Q: The target is a bacterial molybdopterin synthase sulfur carrier subunit: MPNKLKIQYFALLREQRGLDEETVETKAATAEQLYEELVQKHGFGLPTSSLKVAVNDDFADWNAPLNDGDNVVFIPPVAGG

The starting binder is an antibody Fv: VH: EVQLEQSGAELMKPGASVKISCKATGYLYIYDFSEWIKQRPGHSLEWIGEIFPAYGETYYNEKVKGKVTFTADASSNTAYMQLSSLTSEDSAVYYCARGFLTPDYWGQGTTLTVSS VL: DIELTQSPATLSVTPGDSVSLSCRASQSVLKNLHWYQQKSHESPRLLIKYASKLESGIPSRFSGSGSGTDFTLSINSVETEDFGVYFCQQRMQSSSTFGGGTKLDIK

Computed backbone of the complex, before any changes:
């Protein structure tokens, strides 16, 4: 069964996606698989090595499992910092 | 522990503008949201919007577009909400809330009274 | 906007009773539903986020459940400090909303 996830985007990712948030259905099992899927669909230019990911407000490893209903946030680099 | 201190009560005339502050102490806010919530007597909580200072991004309730402006000062850990063109409908307690993604710390509230 | 309907509007109980408070969303919010407590003359306090994630420092007698459109806040063995108003909030959309609240009163 695919998961329904809420995704939030900020900064460059928000600009590249054209949305600040969306709901997706996906068979991706991990945050990394989800991000790779989104890169293929939308052409994101940031590699996972330059991002942080949070799941339900907790920072997570890229191999962290995703569950149905999760809120996934990709956090780009902060300018000047 | 994070503490939020809001500026004091305001008594204003219709048509004026007011700026409410929310200062945080004891916490690093690089990824913090600063959210603003309105509560009129006899009404529920109303989300006004939020600012994500790390990216300079703001999000406003559509009902308050043009009335509300959010800013933040990273050097003082203070977030601001400015209300313009005040009416009696703006009389309420205004809360700031801060936290990573979902607000978990709340200020004490700022009472705004708008009367002629 | 996603409308949140809380029921009952008021619930009168004796300390020691167990209670359940309902929040229903007009459309799916997945698990993006959070619960707050507001005691008289105080600011709201976050109890639970993402439907069931209990916040640090909140007593374990509080719990949350649900997903999609139907959510429940449960208090096992209500204590005197628990009286007040409980609000749910959805953060599914960038424009968030709160429910109308449930007042928990002493009987």
């Amino acid at each position: 069964m695919p998961n329904k996830l809420k995704i939030q985007y900020f900064a460059l990712l928000r600009e590249q996606r054209g949305l600040d948030e969306e709901t997706v259905e996906t068979k991706a099992a991990t945050a990394e698989q989800l991000y790779e899927e989104l890169v293929q669909k939308h052409g994101f230019g940031l590699p996972t090595s330059s991002l942080k990911v949070a799941v339900n407000d907790d920072f997570a490893d890229w191999n962290a499992p995703l569950n149905d209903g999760d809120n996934v946030v990709f956090i780009p680099p902060v300018a000047g910092g | 522990e994070v503490q939020l201190e809001q500026s004091g009560a305001e008594l204003m005339k219709p048509g004026a503008s007011v700026k409410i502050s929310c200062k945080a102490t004891g916490y690093l806010y690089i990824y913090d949201f600063s959210e603003w919530i309105k509560q009129r007597p006899g009404h529920s909580l109303e989300w006004i919007g939020e600012i994500f200072p790390a990216y300079g991004e703001t999000y406003y309730n559509e009902k308050v577009k043009g009335k509300v402006t959010f800013t933040a000062d990273a050097s003082s850990n203070t977030a601001y909400m400015q209300l313009s063109s005040l009416t009696s409908e703006d009389s309420a307690v205004y809360y700031c809330a801060r936290g990573f993604l979902t607000p978990d710390y709340w200020g004490q509230g700022t009472t705004l009274t708008v009367s002629s | 906007d996603i409308e949140l309907t809380q029921s009952p509007a008021t619930l009168s109980v004796t300390p020691g009773d167990s209670v359940s408070l309902s929040c229903r969303a007009s459309q799916s919010v997945l698990k993006n539903l959070h619960w707050y407590q507001q005691k008289s003359h105080e600011s709201p306090r976050l109890l639970i986020k993402y439907a069931s994630k209990l916040e640090s420092g909140i007593p374990s007698r509080f719990s949350g459940s649900g997903s999609g459109t139907d959510f429940t806040l449960s208090i096992n063995s209500v204590e005197t400090e628990d009286f007040g108003v409980y609000f749910c909030q959805q953060r599914m959309q960038s424009s968030s909303t709160f429910g109308g609240g449930t007042k928990l009163d002493i009987k």

Where do they meet?

A: VH covers a largely hydrophobic stretch of the target that includes Phe10, Ala54, Phe59 and Val73 to Val78. VL lies beside the strand from Lys4 to Lys6 and the loop around Gly69, and both chains reach the acidic loop at Asp57. All structures and binding outcomes here are computed, not measured.

Numbering is sequential along each chain. Binder residues carry VH or VL, and unlabelled residues are the target's. Each variant is compared with the baseline, the best design so far.

Q: VH Leu101, in CDR-H3, rests against Asp57 and Val73. What does VH Leu101→Tyr do to affinity?

A: It sharply reduces predicted affinity. No reliable binding pose emerges, so there are no new contacts to read. The longer, rigid ring may not fit a space that suits leucine.

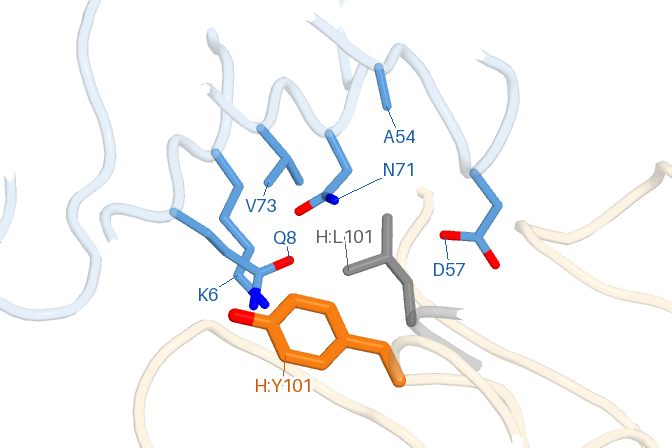
VH Leu101→Tyr overlaid on the baseline pose near Asp57 and Val73, with the old side chain gray, the new one orange and target residues blue. Here and below, any dashes link polar atoms that lie close in one sampled model; the discussion ignores those that don't recur across predictions.

Q: Its neighbour VH Phe100 contacts Ala54, Asp57, Phe59 and Ile75. Is VH Phe100→Ser expected to enhance or reduce affinity?

A: It is expected to reduce it greatly, and the complex becomes uncertain. A small polar serine probably leaves bare the hydrophobic patch that the ring covers.

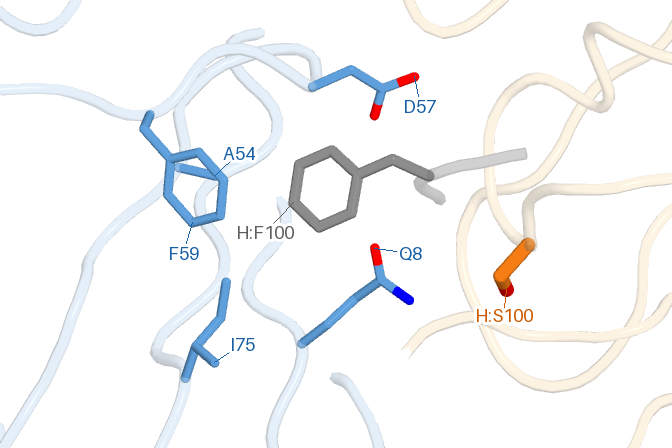
VH Phe100→Ser overlaid on the baseline pose near Ala54, Phe59 and Ile75.

Q: VH Tyr55, in CDR-H2, lies against Phe10, Ala11, Pro76 and Val78 and hydrogen bonds to the Pro76 backbone. Suppose I claim that VH Tyr55→Asn binds about as well as the baseline. True or false?

A: False; predicted binding is far worse, with no dependable pose. Asparagine can form hydrogen bonds, but it lacks the broad face that these nonpolar residues probably need.

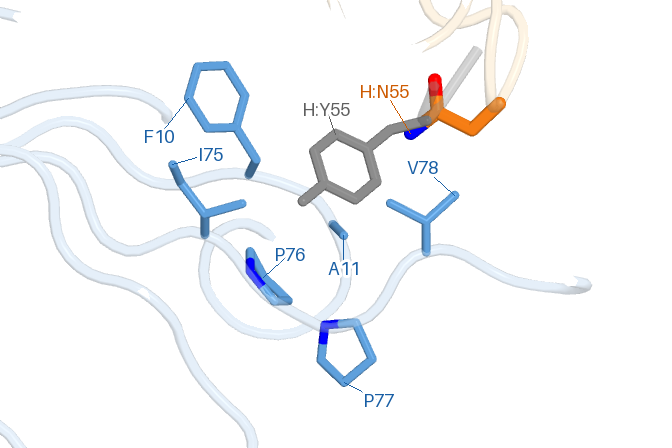
VH Tyr55→Asn overlaid on the baseline pose near Phe10, Ala11, Pro76 and Val78.

Q: VH Phe33, in CDR-H1, sits against Phe10. Is VH Phe33→Asn a downgrade?

A: No, it is a predicted upgrade and becomes the baseline. The asparagine makes no lasting target contact, and VH Ala54 loses touch with Val78, but VL Ser94 gains a hydrogen bond to Asp20. Removing the ring may let the Fv settle a little differently, although the contacts do not establish the cause.

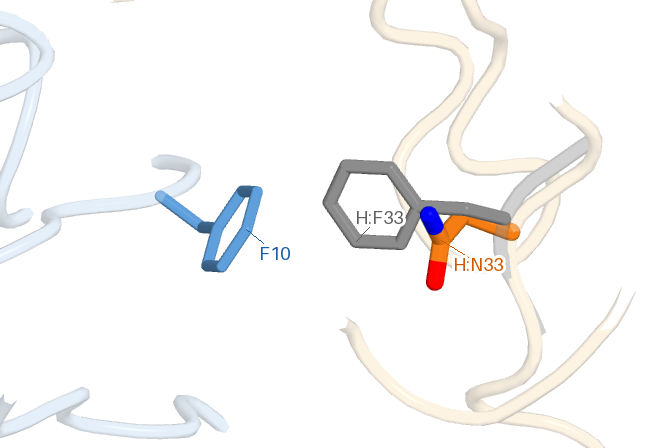
VH Phe33→Asn beside Phe10.

Q: In this new baseline, VH Tyr29 of CDR-H1 touches Phe59. How does VH Tyr29→Phe affect affinity?

A: Predicted affinity drops steeply, and the binder has no well-defined placement. Only a hydroxyl is removed, and the Phe59 contact does not explain so large an effect. The hydroxyl may help hold the loop in shape.

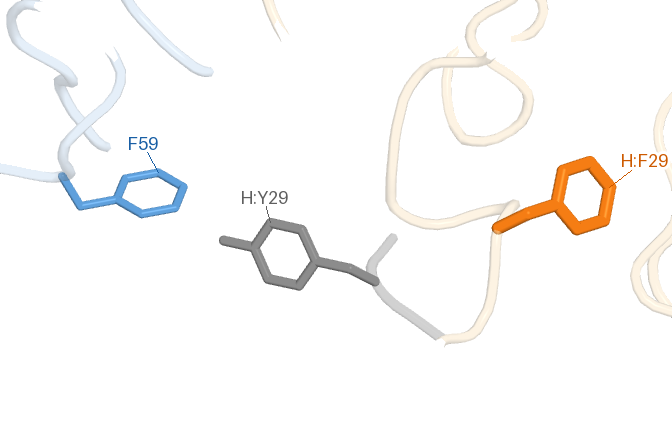
VH Tyr29→Phe overlaid on the baseline pose near Phe59.

Q: VH Tyr55 now contacts Phe10, Ala11 and Pro76, with its Pro76 hydrogen bond intact. Should VH Tyr55→Leu strengthen or weaken binding?

A: It is expected to weaken it severely, leaving no trustworthy pose. Hydrophobicity alone seems insufficient here, perhaps because branched leucine lacks a ring's reach and flatness.

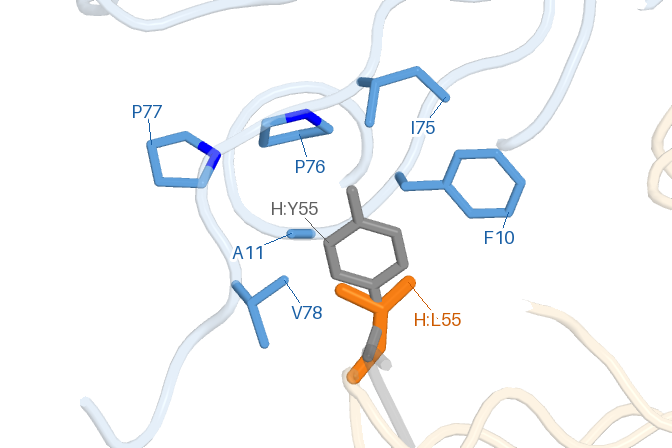
VH Tyr55→Leu overlaid on the baseline pose near Phe10, Ala11 and Pro76.

Q: VH Pro103, in CDR-H3, has no regular contact with the target. True or false: VH Pro103→Ala and the baseline bind about equally.

A: False; the variant is predicted to bind much worse, and its pose is unresolved. Proline restricts the backbone, so it plausibly positions the contacting residues just before it, VH Phe100 to VH Thr102.

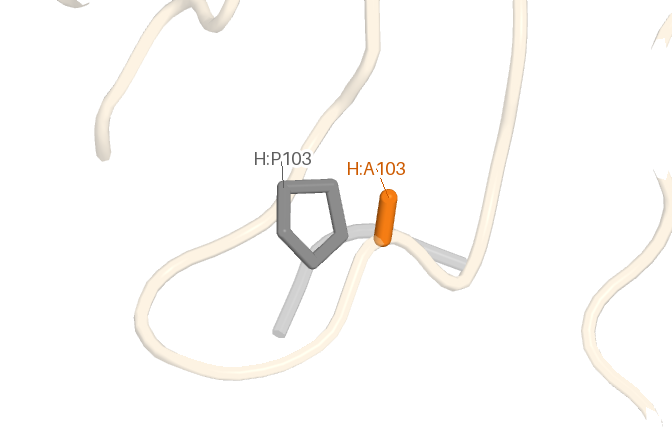
VH Pro103→Ala overlaid on the baseline pose, with no target residue close enough to draw.

Q: Next door, VH Asp104 also makes no lasting target contact. Should VH Asp104→Gly be considered a step down?

A: No, it is a predicted step up and is carried forward with VH Asn33. The glycine does not engage the target either. VL Ser94 gains a backbone hydrogen bond to Glu21, while VH Ile30 leaves Val78 and VL Lys31 loses a salt bridge to Asp70. The benefit looks indirect: glycine may relax CDR-H3, or shedding a negative charge may suit the acidic surface that this loop faces.

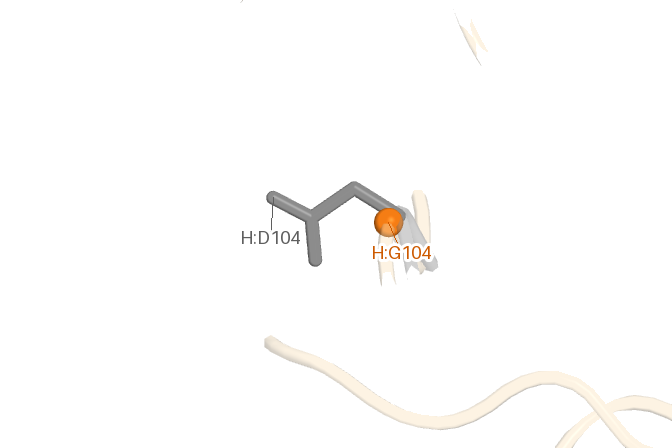
VH Asp104→Gly, with no target residue close enough to draw.

Q: VH Tyr55 again touches Val78, alongside Phe10, Ala11 and Pro76. What does VH Tyr55→Asp do to affinity?

A: It lowers predicted affinity. The aspartate trades those contacts for a salt bridge with Arg14. VH Ile30 regains Val78 and VH Tyr59 hydrogen bonds to Asp20, but VH Glu57 loses its contact with Phe10 and its bond to the Ala11 backbone. The new polar interactions apparently cannot make up for the ring.

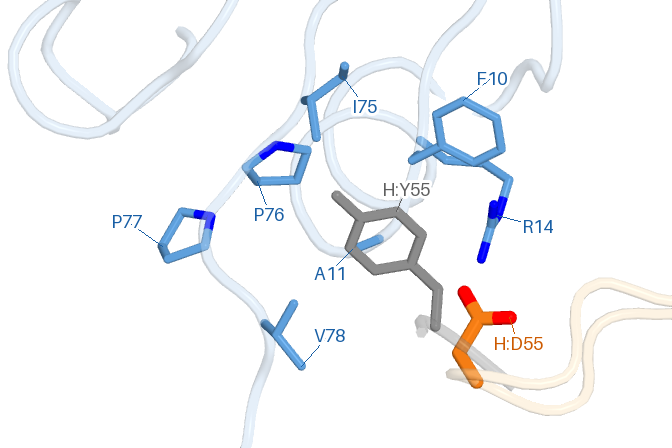
VH Tyr55→Asp near Phe10, Ala11, Arg14 and Pro76.

Q: VL Glu55, in CDR-L2, has no consistent target contact. Is VL Glu55→Leu expected to enhance or reduce affinity?

A: Neither, so the baseline stays. Leucine also makes no steady contact, which probably explains why the change in chemistry matters so little.

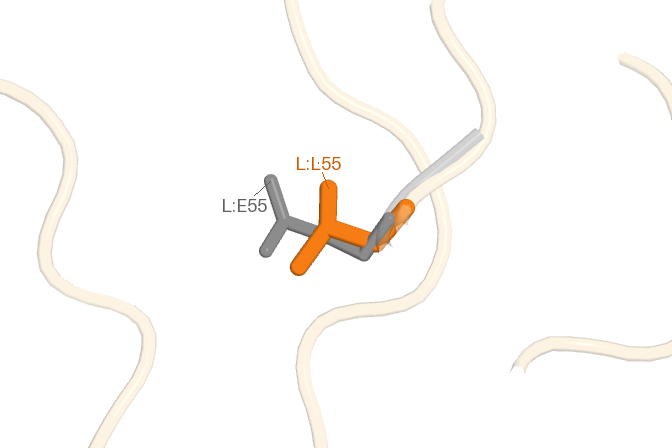
VL Glu55→Leu, with no target residue close enough to draw.

Q: VL Arg91, in CDR-L3, hydrogen bonds to Lys6 through its own backbone. My claim is that VL Arg91→Thr binds about as well as the baseline. Is that true?

A: True, they are predicted to be about equal, and the arginine stays. Threonine keeps the bond, presumably because it needs no particular side chain. VL Met92 picks up Thr23, while VL Leu30 loses Lys6.

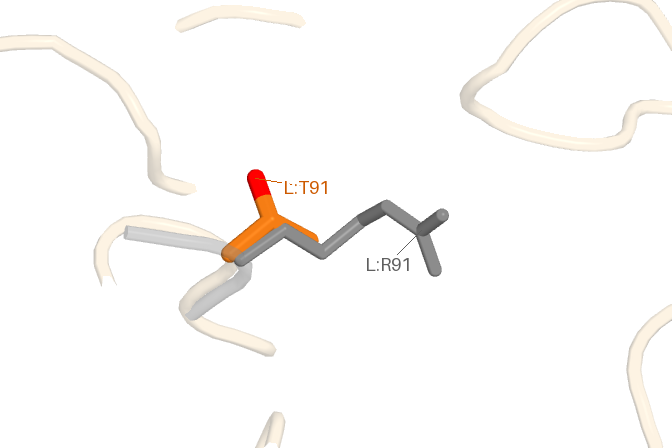
VL Arg91→Thr, with no target residue close enough to draw.

Q: Returning to VH Tyr55, with its ring contacts and hydrogen bond to Pro76, is VH Tyr55→Phe a downgrade?

A: No, it is predicted to be a lateral move and is not adopted. Phenylalanine keeps Phe10, Ala11 and Pro76 but gives up the hydrogen bond and Val78. That suggests the ring matters more than the hydroxyl.

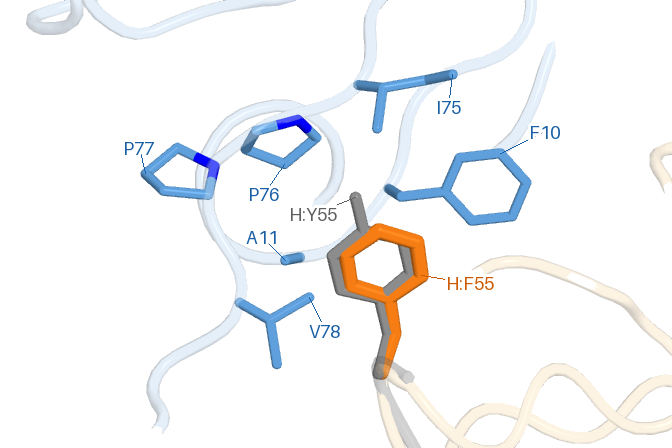
VH Tyr55→Phe near Phe10, Ala11, Pro76 and Val78.

Q: Starting from the same tyrosine and contacts, what does VH Tyr55→Trp do to affinity?

A: It leaves predicted affinity about the same, so tyrosine remains. Tryptophan keeps the old contacts, reaches Ile75 and adds a hydrogen bond to the Pro77 backbone. VH Ile30 meets Val78, VH Tyr31 meets Lys52, and VH Ala54 forms a backbone bond with Ala79, while VL Ser94 loses its bond to Glu21. The site seems to accept a larger ring without rewarding the extra contacts.

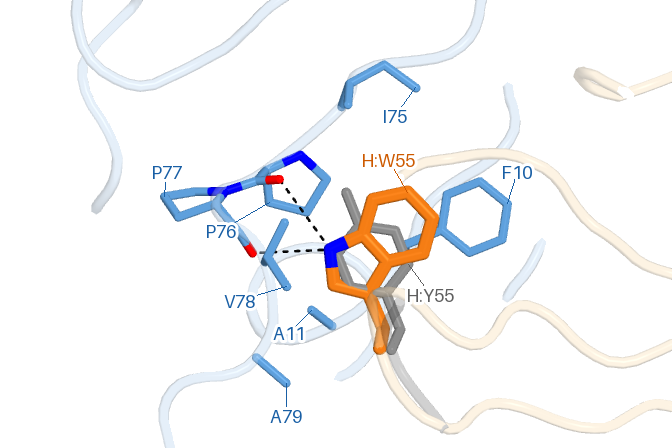
VH Tyr55→Trp near Phe10, Ile75, Pro76, Pro77 and Val78.

Q: VH Tyr59, in CDR-H2, leans on Asp20. Would VH Tyr59→Asn strengthen or weaken binding?

A: It is expected to do neither, and the baseline holds. Asparagine only grazes Asp20, so the ring's contact with that acidic residue probably contributes little.

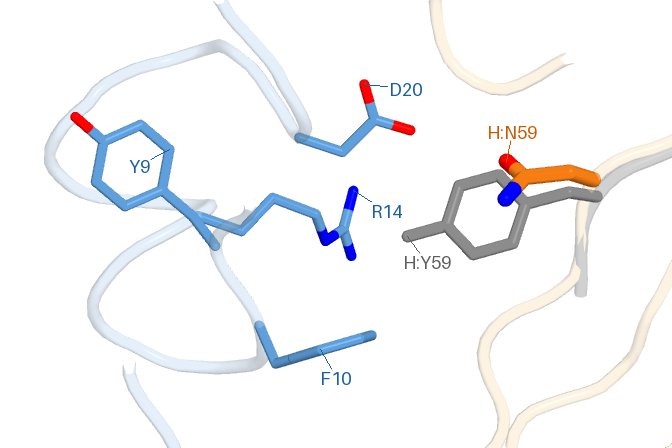
VH Tyr59→Asn near Phe10, Arg14 and Asp20.

Q: VH Leu101 still rests on Asp57 and Val73. True or false: VH Leu101→Glu matches the baseline.

A: False; predicted binding is far weaker, and no convincing pose is found. Glutamate would put a negative charge beside Asp57 and a polar group against Val73. Together with the tyrosine result, this suggests a preference for a moderately sized nonpolar side chain.

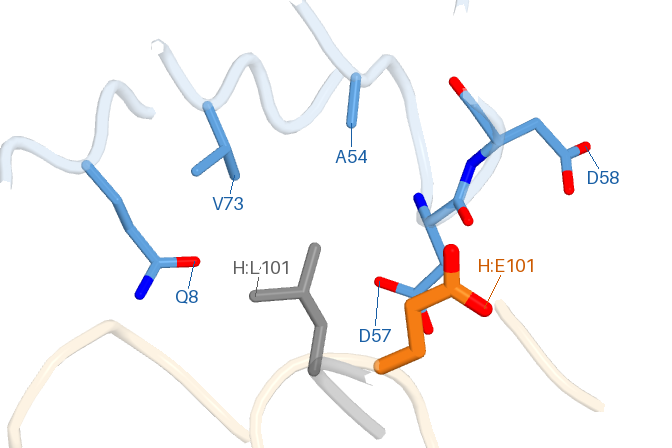
VH Leu101→Glu overlaid on the baseline pose near Asp57, Asp58 and Val73.

Q: VL Asn32, in CDR-L1, only brushes Lys6, Gly69 and Asn71. Does VL Asn32→Asp count as a downgrade?

A: No, it is essentially level in the predictions and is not kept. The aspartate sits against Lys6 and forms a salt bridge with it. The cost of pulling both charges away from water may cancel the gain.

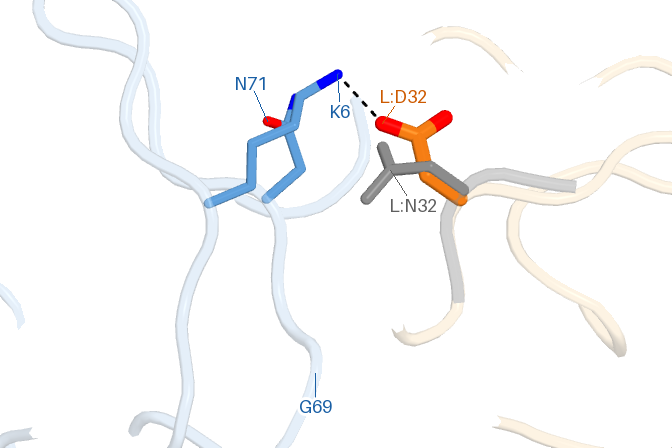
VL Asn32→Asp near Lys6, Gly69 and Asn71.

Q: With VH Tyr55 still against Phe10, Ala11, Pro76 and Val78, how does VH Tyr55→Ser affect affinity?

A: It reduces predicted affinity. Serine makes no lasting target contact, and VH Tyr31 meets Phe10 as VH Glu57 loses it. The missing ring is again the likely cause. The contacts do not explain why serine and aspartate cost less than asparagine and leucine, which are also compared with different baselines.

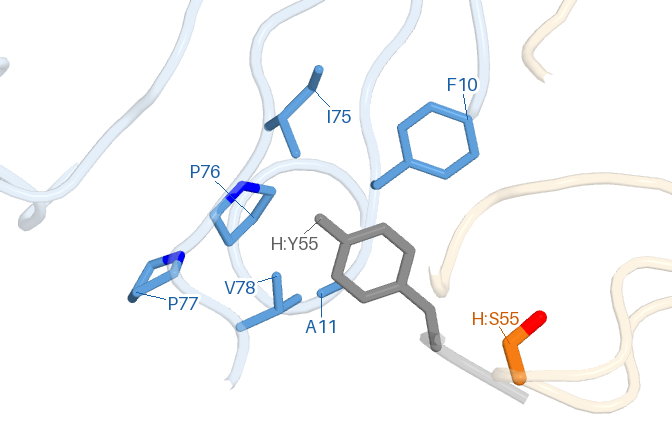
VH Tyr55→Ser near Phe10, Ala11, Pro76 and Val78.

Q: Which design is best overall?

A: The one combining VH Phe33→Asn and VH Asp104→Gly. It has a confidently modelled interface and is predicted to bind far better than the start.

Its sequence is: VH: EVQLEQSGAELMKPGASVKISCKATGYLYIYDNSEWIKQRPGHSLEWIGEIFPAYGETYYNEKVKGKVTFTADASSNTAYMQLSSLTSEDSAVYYCARGFLTPGYWGQGTTLTVSS VL: DIELTQSPATLSVTPGDSVSLSCRASQSVLKNLHWYQQKSHESPRLLIKYASKLESGIPSRFSGSGSGTDFTLSINSVETEDFGVYFCQQRMQSSSTFGGGTKLDIK

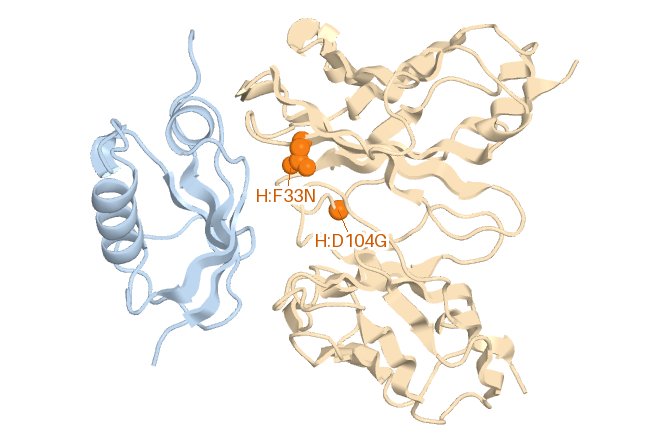
The final complex, with the target pale blue, the binder pale orange and side chains that differ from the start as orange spheres.

Q: So what does this target want from a binder?

A: The predictions favor well-fitted nonpolar side chains at the core: an aromatic ring at VH position 55 against Phe10, Ala11 and Pro76, VH Phe100 over Ala54, Phe59 and Ile75, and VH Leu101 against Val73. They also favor keeping VH Tyr29 and VH Pro103, possibly for loop shape, along with VH Asn33 and VH Gly104, which seem to help indirectly.

Around that core, VH Thr102, VL Lys49 and VL Tyr50 engage Asp57, VL Lys53 pairs with Asp58, and VH Glu57 pairs with Arg14, though no variant tests these positions. VH Tyr59, VL Asn32, VL Glu55 and VL Arg91 each tolerate the replacement tried.

The predictions argue against a non-aromatic residue at VH position 55, a small polar one at VH position 100, and a bulky ring or negative charge at VH position 101. They give no reason to add a salt bridge or extra contacts for their own sake.